# Mutating a minibinder against a CheW-like domain

A proline, its ring exposed on one of the target's strands, lies beneath the third helix of a 90-residue minibinder. The target is a CheW-like domain-containing protein from a BD1-7 clade bacterium.

Target: MSTTSTTVSQNTLLCQIESNILLLPDVSVAEIIDYQPVESDDDMPTWFLGLLDWRELEIPLVSLEALKDNTFFSHSSTLKIIIVNSTSHRDDFAYWGFVAAEAPKMRRLVKDQLTAGELSDSEFVRAVARMDDDTVLIPDLAAIETQIAELIC

Starting binder: SIFYLKDEDKEEIKKVIDDELDDPKYGDIVEKIKYFYEDKDGNLHYKTKDGNEYVASLDEKDSEFYKFLKELQKELKKLRFKILVDWINN

Here is the predicted structure of the unmutated complex.
């Protein structure tokens, strides 16, 4: 364990996805935009919402809650889309998006503000942490991207 | 998103960059860069510690320097994610 990590702070985003809060480094997020519906395909899994037109690109748009918990996507008027850089499938799609229930909150964190949470059995969760009274999930972006690529590539 | 090269991150990044690119000049460049960001057109803007700002254009995407900045961007994202996971695992 590196001893220098105790003095390092990091800007992060807390992204509410229906019943779960995701924690991401802010550098993982390319843009936050208002939700806009995409053309759906009844033959696709419910977690795959479709292709979003963004910056002259068509990129995958997904519901991470639906993917993780095998549930249905639920619309609301406060939705945002979080555009992230692809970490493991950049040649297939340089970016992708997921739906957040509201505008993400920025937090500048240091190590002492996070403790280990109850382990998750989801392959799409990299780690679980406690932050104050909240449980936050660190998503496994590579696993999610592989699932998207298997579906559309 | 703005990528700040904090002093505490530079040693880890320099090690990874030296392993990946096998050219010690890039370690010197990592020391010099204060921050960089990618604009919506894919151009990389960077600022050095002496206050100068430069642009590495997407038109020069095959250039050695543009490729270096893209690799640095990738490694910083990986490092930030690794740090979050390491904080949880202690």
């Amino acid at each position: 364990m590196s001893t220098t990590s105790t003095t390092v702070s990091q800007n992060t985003l807390l992204c509410q996805i229906e019943s779960n809060i995701l924690l991401l480094p802010d550098v993982s997020v390319a843009e936050i935009i208002d939700y806009q519906p995409v053309e759906s395909d009844d033959d696709m899994p419910t977690w795959f919402l479709g292709l979003l037109d963004w910056r002259e690109l068509e990129i995958p748009l997904v519901s991470l809650e639906a993917l993780k918990d095998n549930t249905f996507f639920s619309h609301s008027s406060t939705l945002k889309i979080i555009i992230v850089n692809s970490t493991s499938h950049r040649d297939d799609f340089a970016y992708w998006g997921f739906v957040a229930a509201e505008a993400p909150k920025m937090r500048r964190l240091v190590k002492d503000q996070l403790t280990a949470g109850e382990l998750s059995d989801s392959e799409f969760v990299r780690a679980v942490a406690r932050m104050d009274d909240d449980t936050v999930l660190i998503p496994d972006l590579a696993a999610i991207e592989t699932q998207i690529a298997e579906l559309i590539c | 998103s703005i990528f700040y090269l904090k002093d505490e991150d530079k040693e880890e990044i320099k090690k990874v960059i030296d392993d990946e690119l096998d050219d010690p000049k890039y370690g010197d460049i990592v020391e010099k860069i204060k921050y960089f960001y990618e604009d919506k057109d894919g151009n990389l803007h960077y600022k050095t510690k002496d206050g100068n700002e430069y642009v590495a254009s997407l038109d020069e995407k095959d250039s050695e320097f543009y490729k270096f900045l893209k690799e640095l961007q990738k490694e910083l994202k990986k490092l930030r994610f690794k740090i979050l996971v390491d904080w949880i695992n202690n």

All structures here are computed, and each mutation's effect is judged from the modelled interface, with nothing measured. Mutations are always in the binder, and each design is built on and compared with the running best, initially the starting binder.

## Design 1: D9V + K77L + D86I + I88K

Problem: Binder K77 rests against target N85, and I88 against target A116, A129 and I138, while D9 and D86 have no steady partners. What happens when all four change?

Solution: The design is predicted to bind far more weakly and has no reliable placement. Lysine's charge may suit that nonpolar patch badly, but no mutation is tested alone.

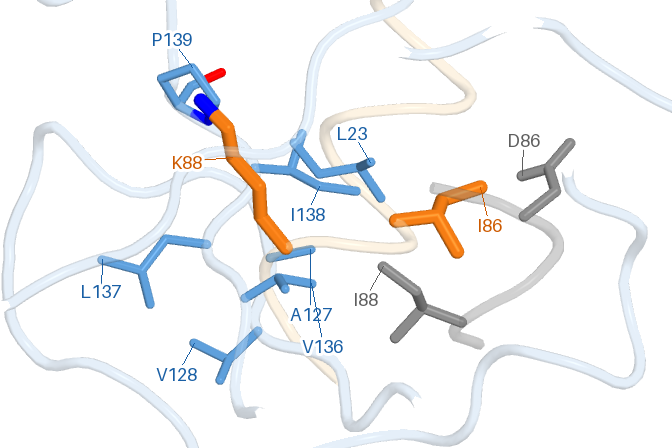
I88K and D86I overlaid on the earlier pose near target L23, A127 and I138, with old side chains gray, new ones orange and target residues blue. Throughout, dashed lines are the polar contacts of just the one model drawn; the discussion ignores those that don't recur across predictions.

## Design 2: K77R + L84V + W87M + I88Y

Problem: Besides K77 and I88, this alters L84, on target L23, P25 and I138, and W87, which spans target V8 to Q10, L109 to K111 and L114. How does it fare?

Solution: It is a poorer predicted binder, and its position is uncertain. Smaller side chains at 84 and 87 may leave nonpolar surface uncovered.

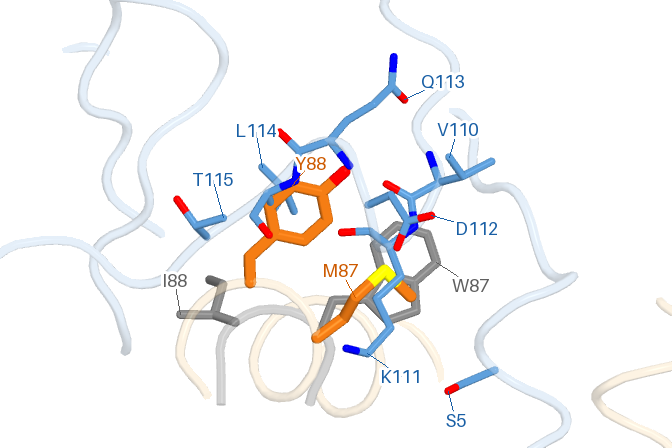
W87M and I88Y overlaid on the earlier pose near target V110, K111 and L114.

## Design 3: N90V

Problem: The binder's terminal N90 grazes target K111. What does valine do there?

Solution: Predicted binding is about the same, so asparagine stays. V90 finds no lasting partner, suggesting that this position contributes little.

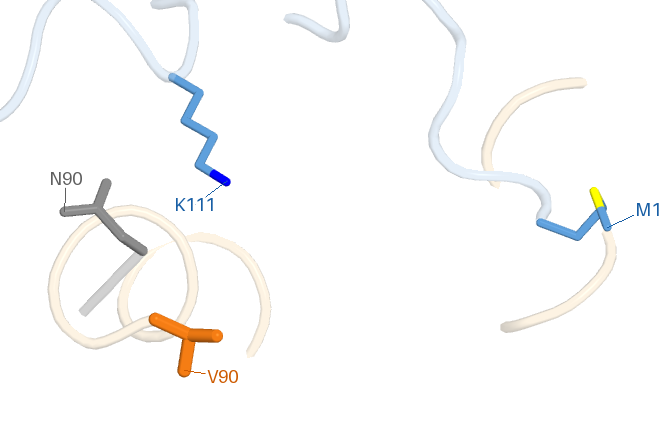
N90V with target M1 and K111.

## Design 4: V85W

Problem: Binder V85 lies against target R126. What follows from a large aromatic replacement?

Solution: The modelled interaction gets much weaker, with no dependable pose. The space that holds valine is probably too tight for an indole ring.

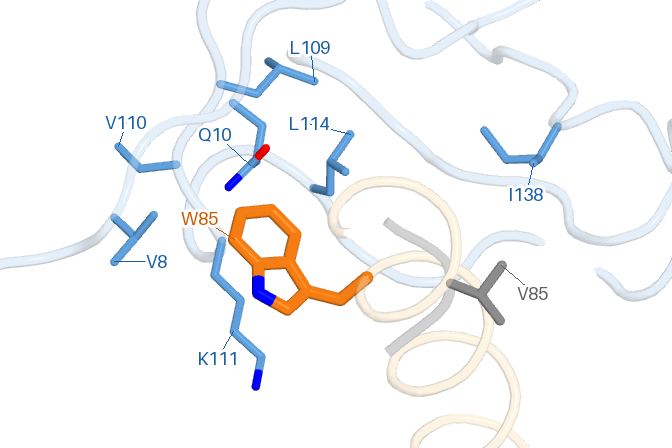
V85W with target V8, Q10, L109 and L114.

## Design 5: E38R + K77H + L84A + N89P

Problem: Binder E38 brushes target Y95, K77 meets target N85, L84 covers target L23, P25 and I138, and N89 has no regular contact. What is the combined effect?

Solution: The design is far inferior by the score and cannot be placed confidently. Alanine removes most of leucine's nonpolar bulk and proline can disrupt a helix, so either could contribute.

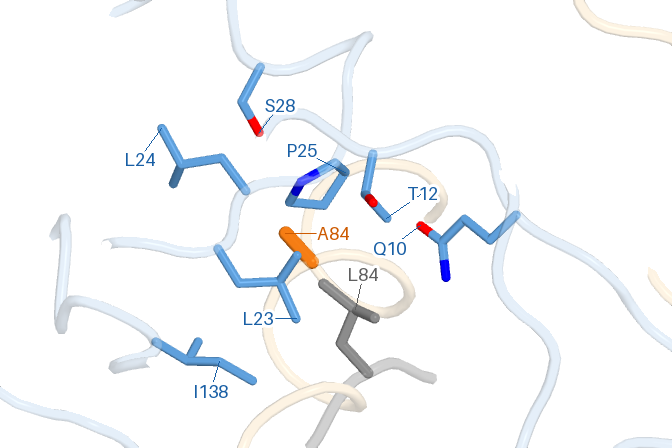
L84A overlaid on the earlier pose near target L23, P25 and I138.

## Design 6: R80M

Problem: Binder R80 lies along target Q10, P25 and V27, and its backbone hydrogen-bonds to Q10. How does methionine compare?

Solution: The design is predicted to bind more weakly, in no well-defined pose. Methionine is also long and flexible, so arginine's charged tip may matter.

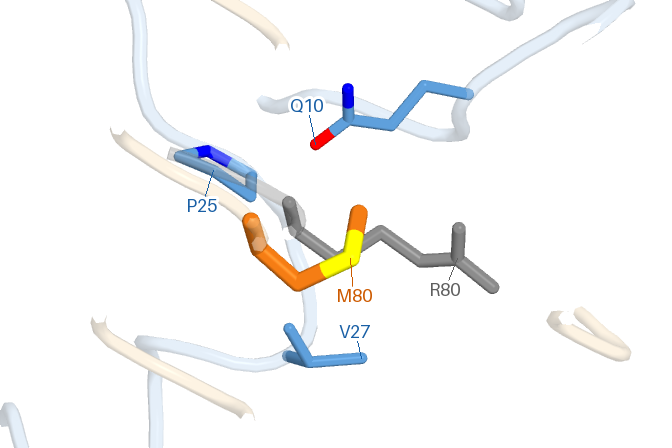
R80M with target Q10, P25 and V27.

## Design 7: F3H + E38K + F81Y + W87Y

Problem: Binder F3 touches target V27, E38 skims target Y95, and F81 nestles among target L24, P25, I138, P139 and L141. W87 covers the patch around target V8 and L109. What results?

Solution: The modelled interaction gets weaker and the pose becomes doubtful. A hydroxyl at 81 or a smaller ring at 87 could be costly, though the mutations cannot be separated.

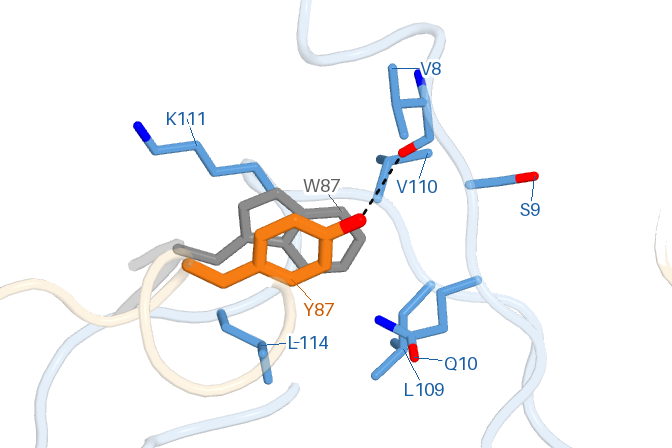
W87Y with target V8, Q10, L109 and L114.

## Design 8: F81R

Problem: Binder F81 sits among the target's leucines, prolines and I138. What happens with arginine?

Solution: This is a much poorer predicted binder, with no trustworthy placement. Burying a charge in that hydrophobic pocket, while losing the ring, is the likely cause.

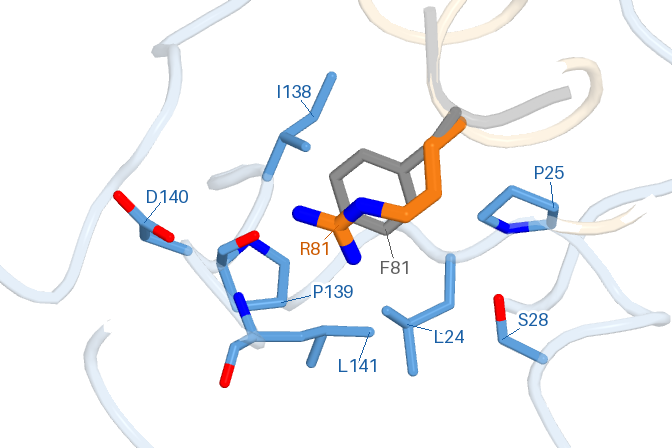
F81R overlaid on the earlier pose near target L24, P25, I138 and L141.

## Design 9: E38F + K70E + V85W + N90I

Problem: Binder E38, K70 and N90 lightly touch target Y95, R90 and K111 respectively, and V85 rests on target R126. How do these mutations combine?

Solution: The design is inferior by the score, and its pose is unresolved. V85W, unfavorable alone, is a suspect; the contacts do not explain why this drop is smaller.

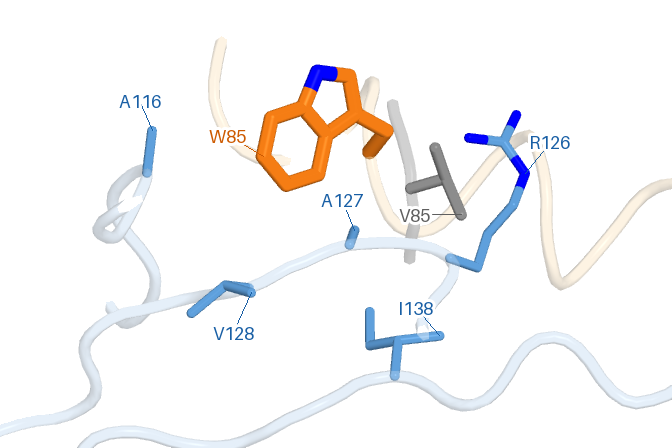
V85W overlaid on the earlier pose near target R126, A127 and I138.

## Design 10: R80D

Problem: Binder R80 reaches across target Q10, P25 and V27. What does a short acidic side chain do?

Solution: Predicted binding is weaker, again without a settled pose. Aspartate has neither arginine's reach nor its positive charge, which may be unwelcome near target D26.

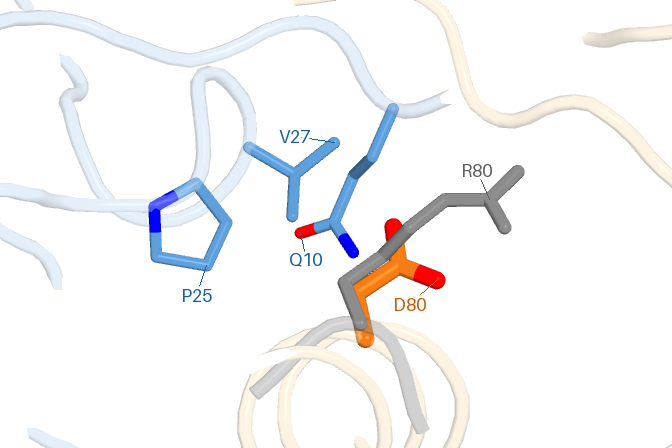
R80D with target Q10, P25 and V27.

## Design 11: E71Y

Problem: E71, earlier in the binder's third helix, has no steady target contact. What changes with tyrosine?

Solution: The design is predicted to bind more tightly and becomes the running best. Y71 leans on target H89, while binder K74 gains contact with target H89 and S88, including a hydrogen bond to the S88 backbone. The ring plausibly helps extend the interface onto this loop.

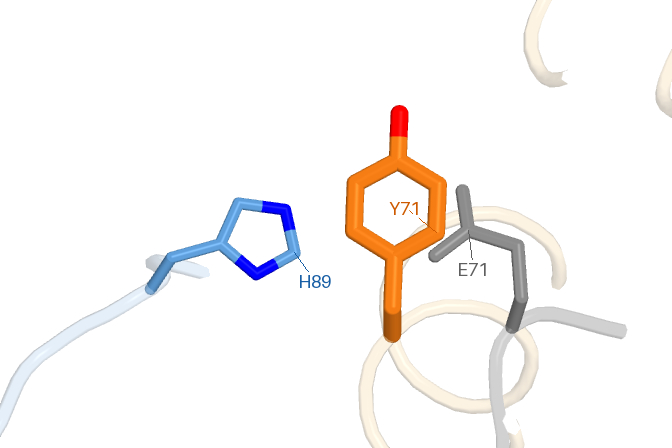
E71Y with target H89.

## Design 12: E75W + K78V + W87Y + I88R

Problem: Binder E75 hydrogen-bonds to target H89, and K78 grazes target T87 and H89. W87 still covers the patch around target L109, and I88 meets target L114, A116, A129 and I138. What is the outcome?

Solution: The modelled interaction gets far weaker, leaving no credible pose. Losing glutamate's hydrogen bond, shrinking the ring at 87 and adding charge at 88 are all possible causes.

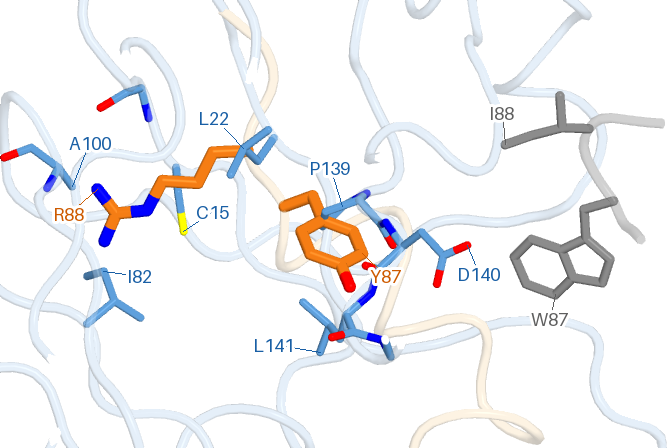
W87Y and I88R overlaid on the earlier pose near target L22, P139 and L141.

## Design 13: R80W

Problem: Binder R80 still lies over target Q10, P25 and V27. How does tryptophan compare?

Solution: The design is predicted to bind much more weakly and cannot be placed reliably. Nonpolar, acidic and aromatic replacements all rank lower, suggesting that arginine's combination of length and positive charge suits this spot.

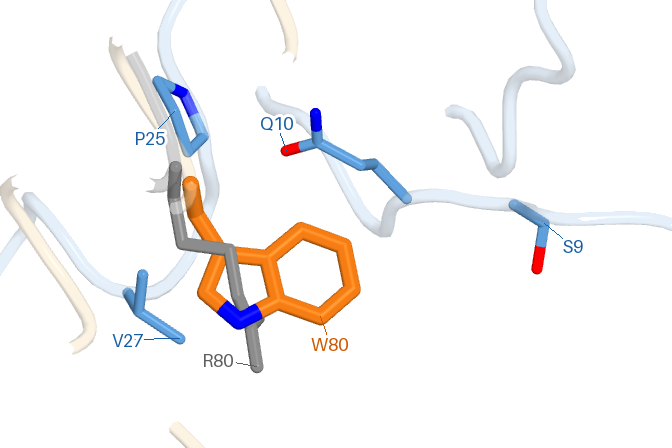
R80W with target S9, Q10, P25 and V27.

## Design 14: F3H

Problem: Binder F3 touches target V27. What does histidine do as the only mutation?

Solution: The design is superior by the score and becomes the running best. H3 touches both V27 and target D26, whose acidic group probably favors a polar ring. Binder K6 gains a hydrogen bond to target S9, and binder E38 and D39 engage target R55 through a salt bridge and a backbone hydrogen bond. Binder Y71 and K74 lose contact with target H89, and K74 its bond to S88, so the effect is not purely local. Design 7's loss probably came from its other mutations.

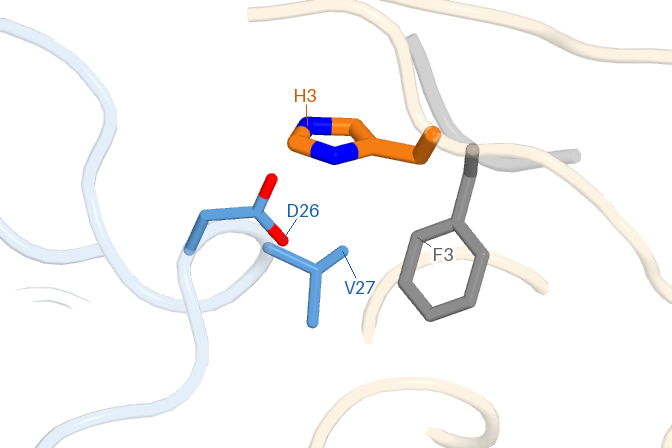
F3H with target D26 and V27.

## Design 15: L58Y + K77S + I83T + I88V

Problem: Binder L58 has no steady partner, while K77 touches target S28 and hydrogen-bonds to target N85 and T87. I83 rests on target T7 and Q10, and I88 on target L114, A116, A129 and I138. How does this set fare?

Solution: It is a better predicted binder, and all four mutations are kept. Y58 brushes target R55, L57 and Y95, S77 hydrogen-bonds to S28, T83 only grazes Q10, and V88 keeps its neighbors except I138. Binder K70 now hydrogen-bonds to target N85 and K74 to the target S86 backbone, and Y71 regains target H89. Binder K6 and E8 lose their contacts with target S9 and T7. Smaller side chains may let the helix settle differently, but no single mutation can be credited.

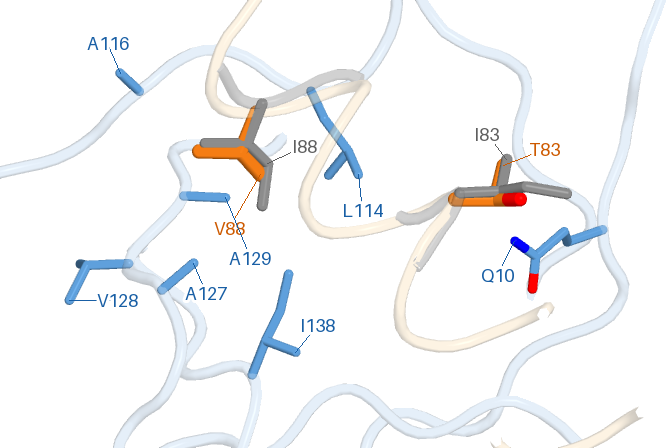
I88V and I83T with target Q10, L114, A116 and A129.

## What the predictions favor

The best design overall is design 15, carrying F3H + L58Y + E71Y + K77S + I83T + I88V. Its modelled interface is confident, and it is predicted to bind far more tightly than the starting binder.

Final binder: SIHYLKDEDKEEIKKVIDDELDDPKYGDIVEKIKYFYEDKDGNLHYKTKDGNEYVASYDEKDSEFYKFLKYLQKELSKLRFKTLVDWVNN

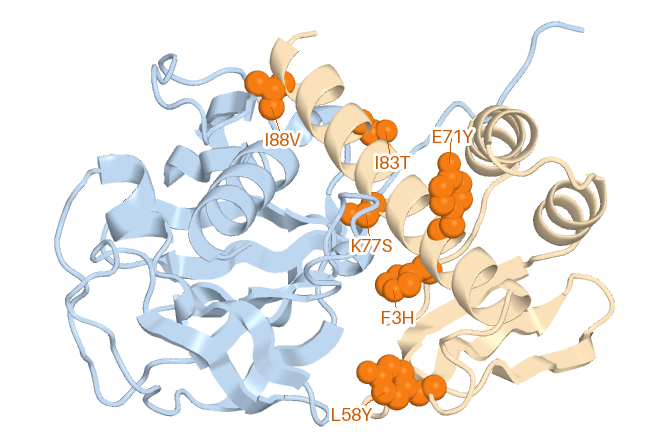
The final complex, with the target pale blue, the binder pale orange and side chains that differ from the start as orange spheres.

The predictions favor a largely hydrophobic helix face over target P25 and its surroundings. Single mutations support arginine at binder position 80, a nonpolar ring at 81 and a compact side chain at 85. Leucine at 84, tryptophan at 87 and a small branched residue at 88 complete this face, though they are varied only in combinations.

Around it, the predictions favor polar or aromatic partners: binder H3 hydrogen-bonding to target D26, E38 paired with target R55, S77 with target S28, and K70, Y71, K74 and E75 along the target's N85 to H89 stretch. They disfavor replacing binder R80, putting charge at 81 or adding bulk at 85, and, less certainly, shrinking 84 or 87 or putting charge at 88.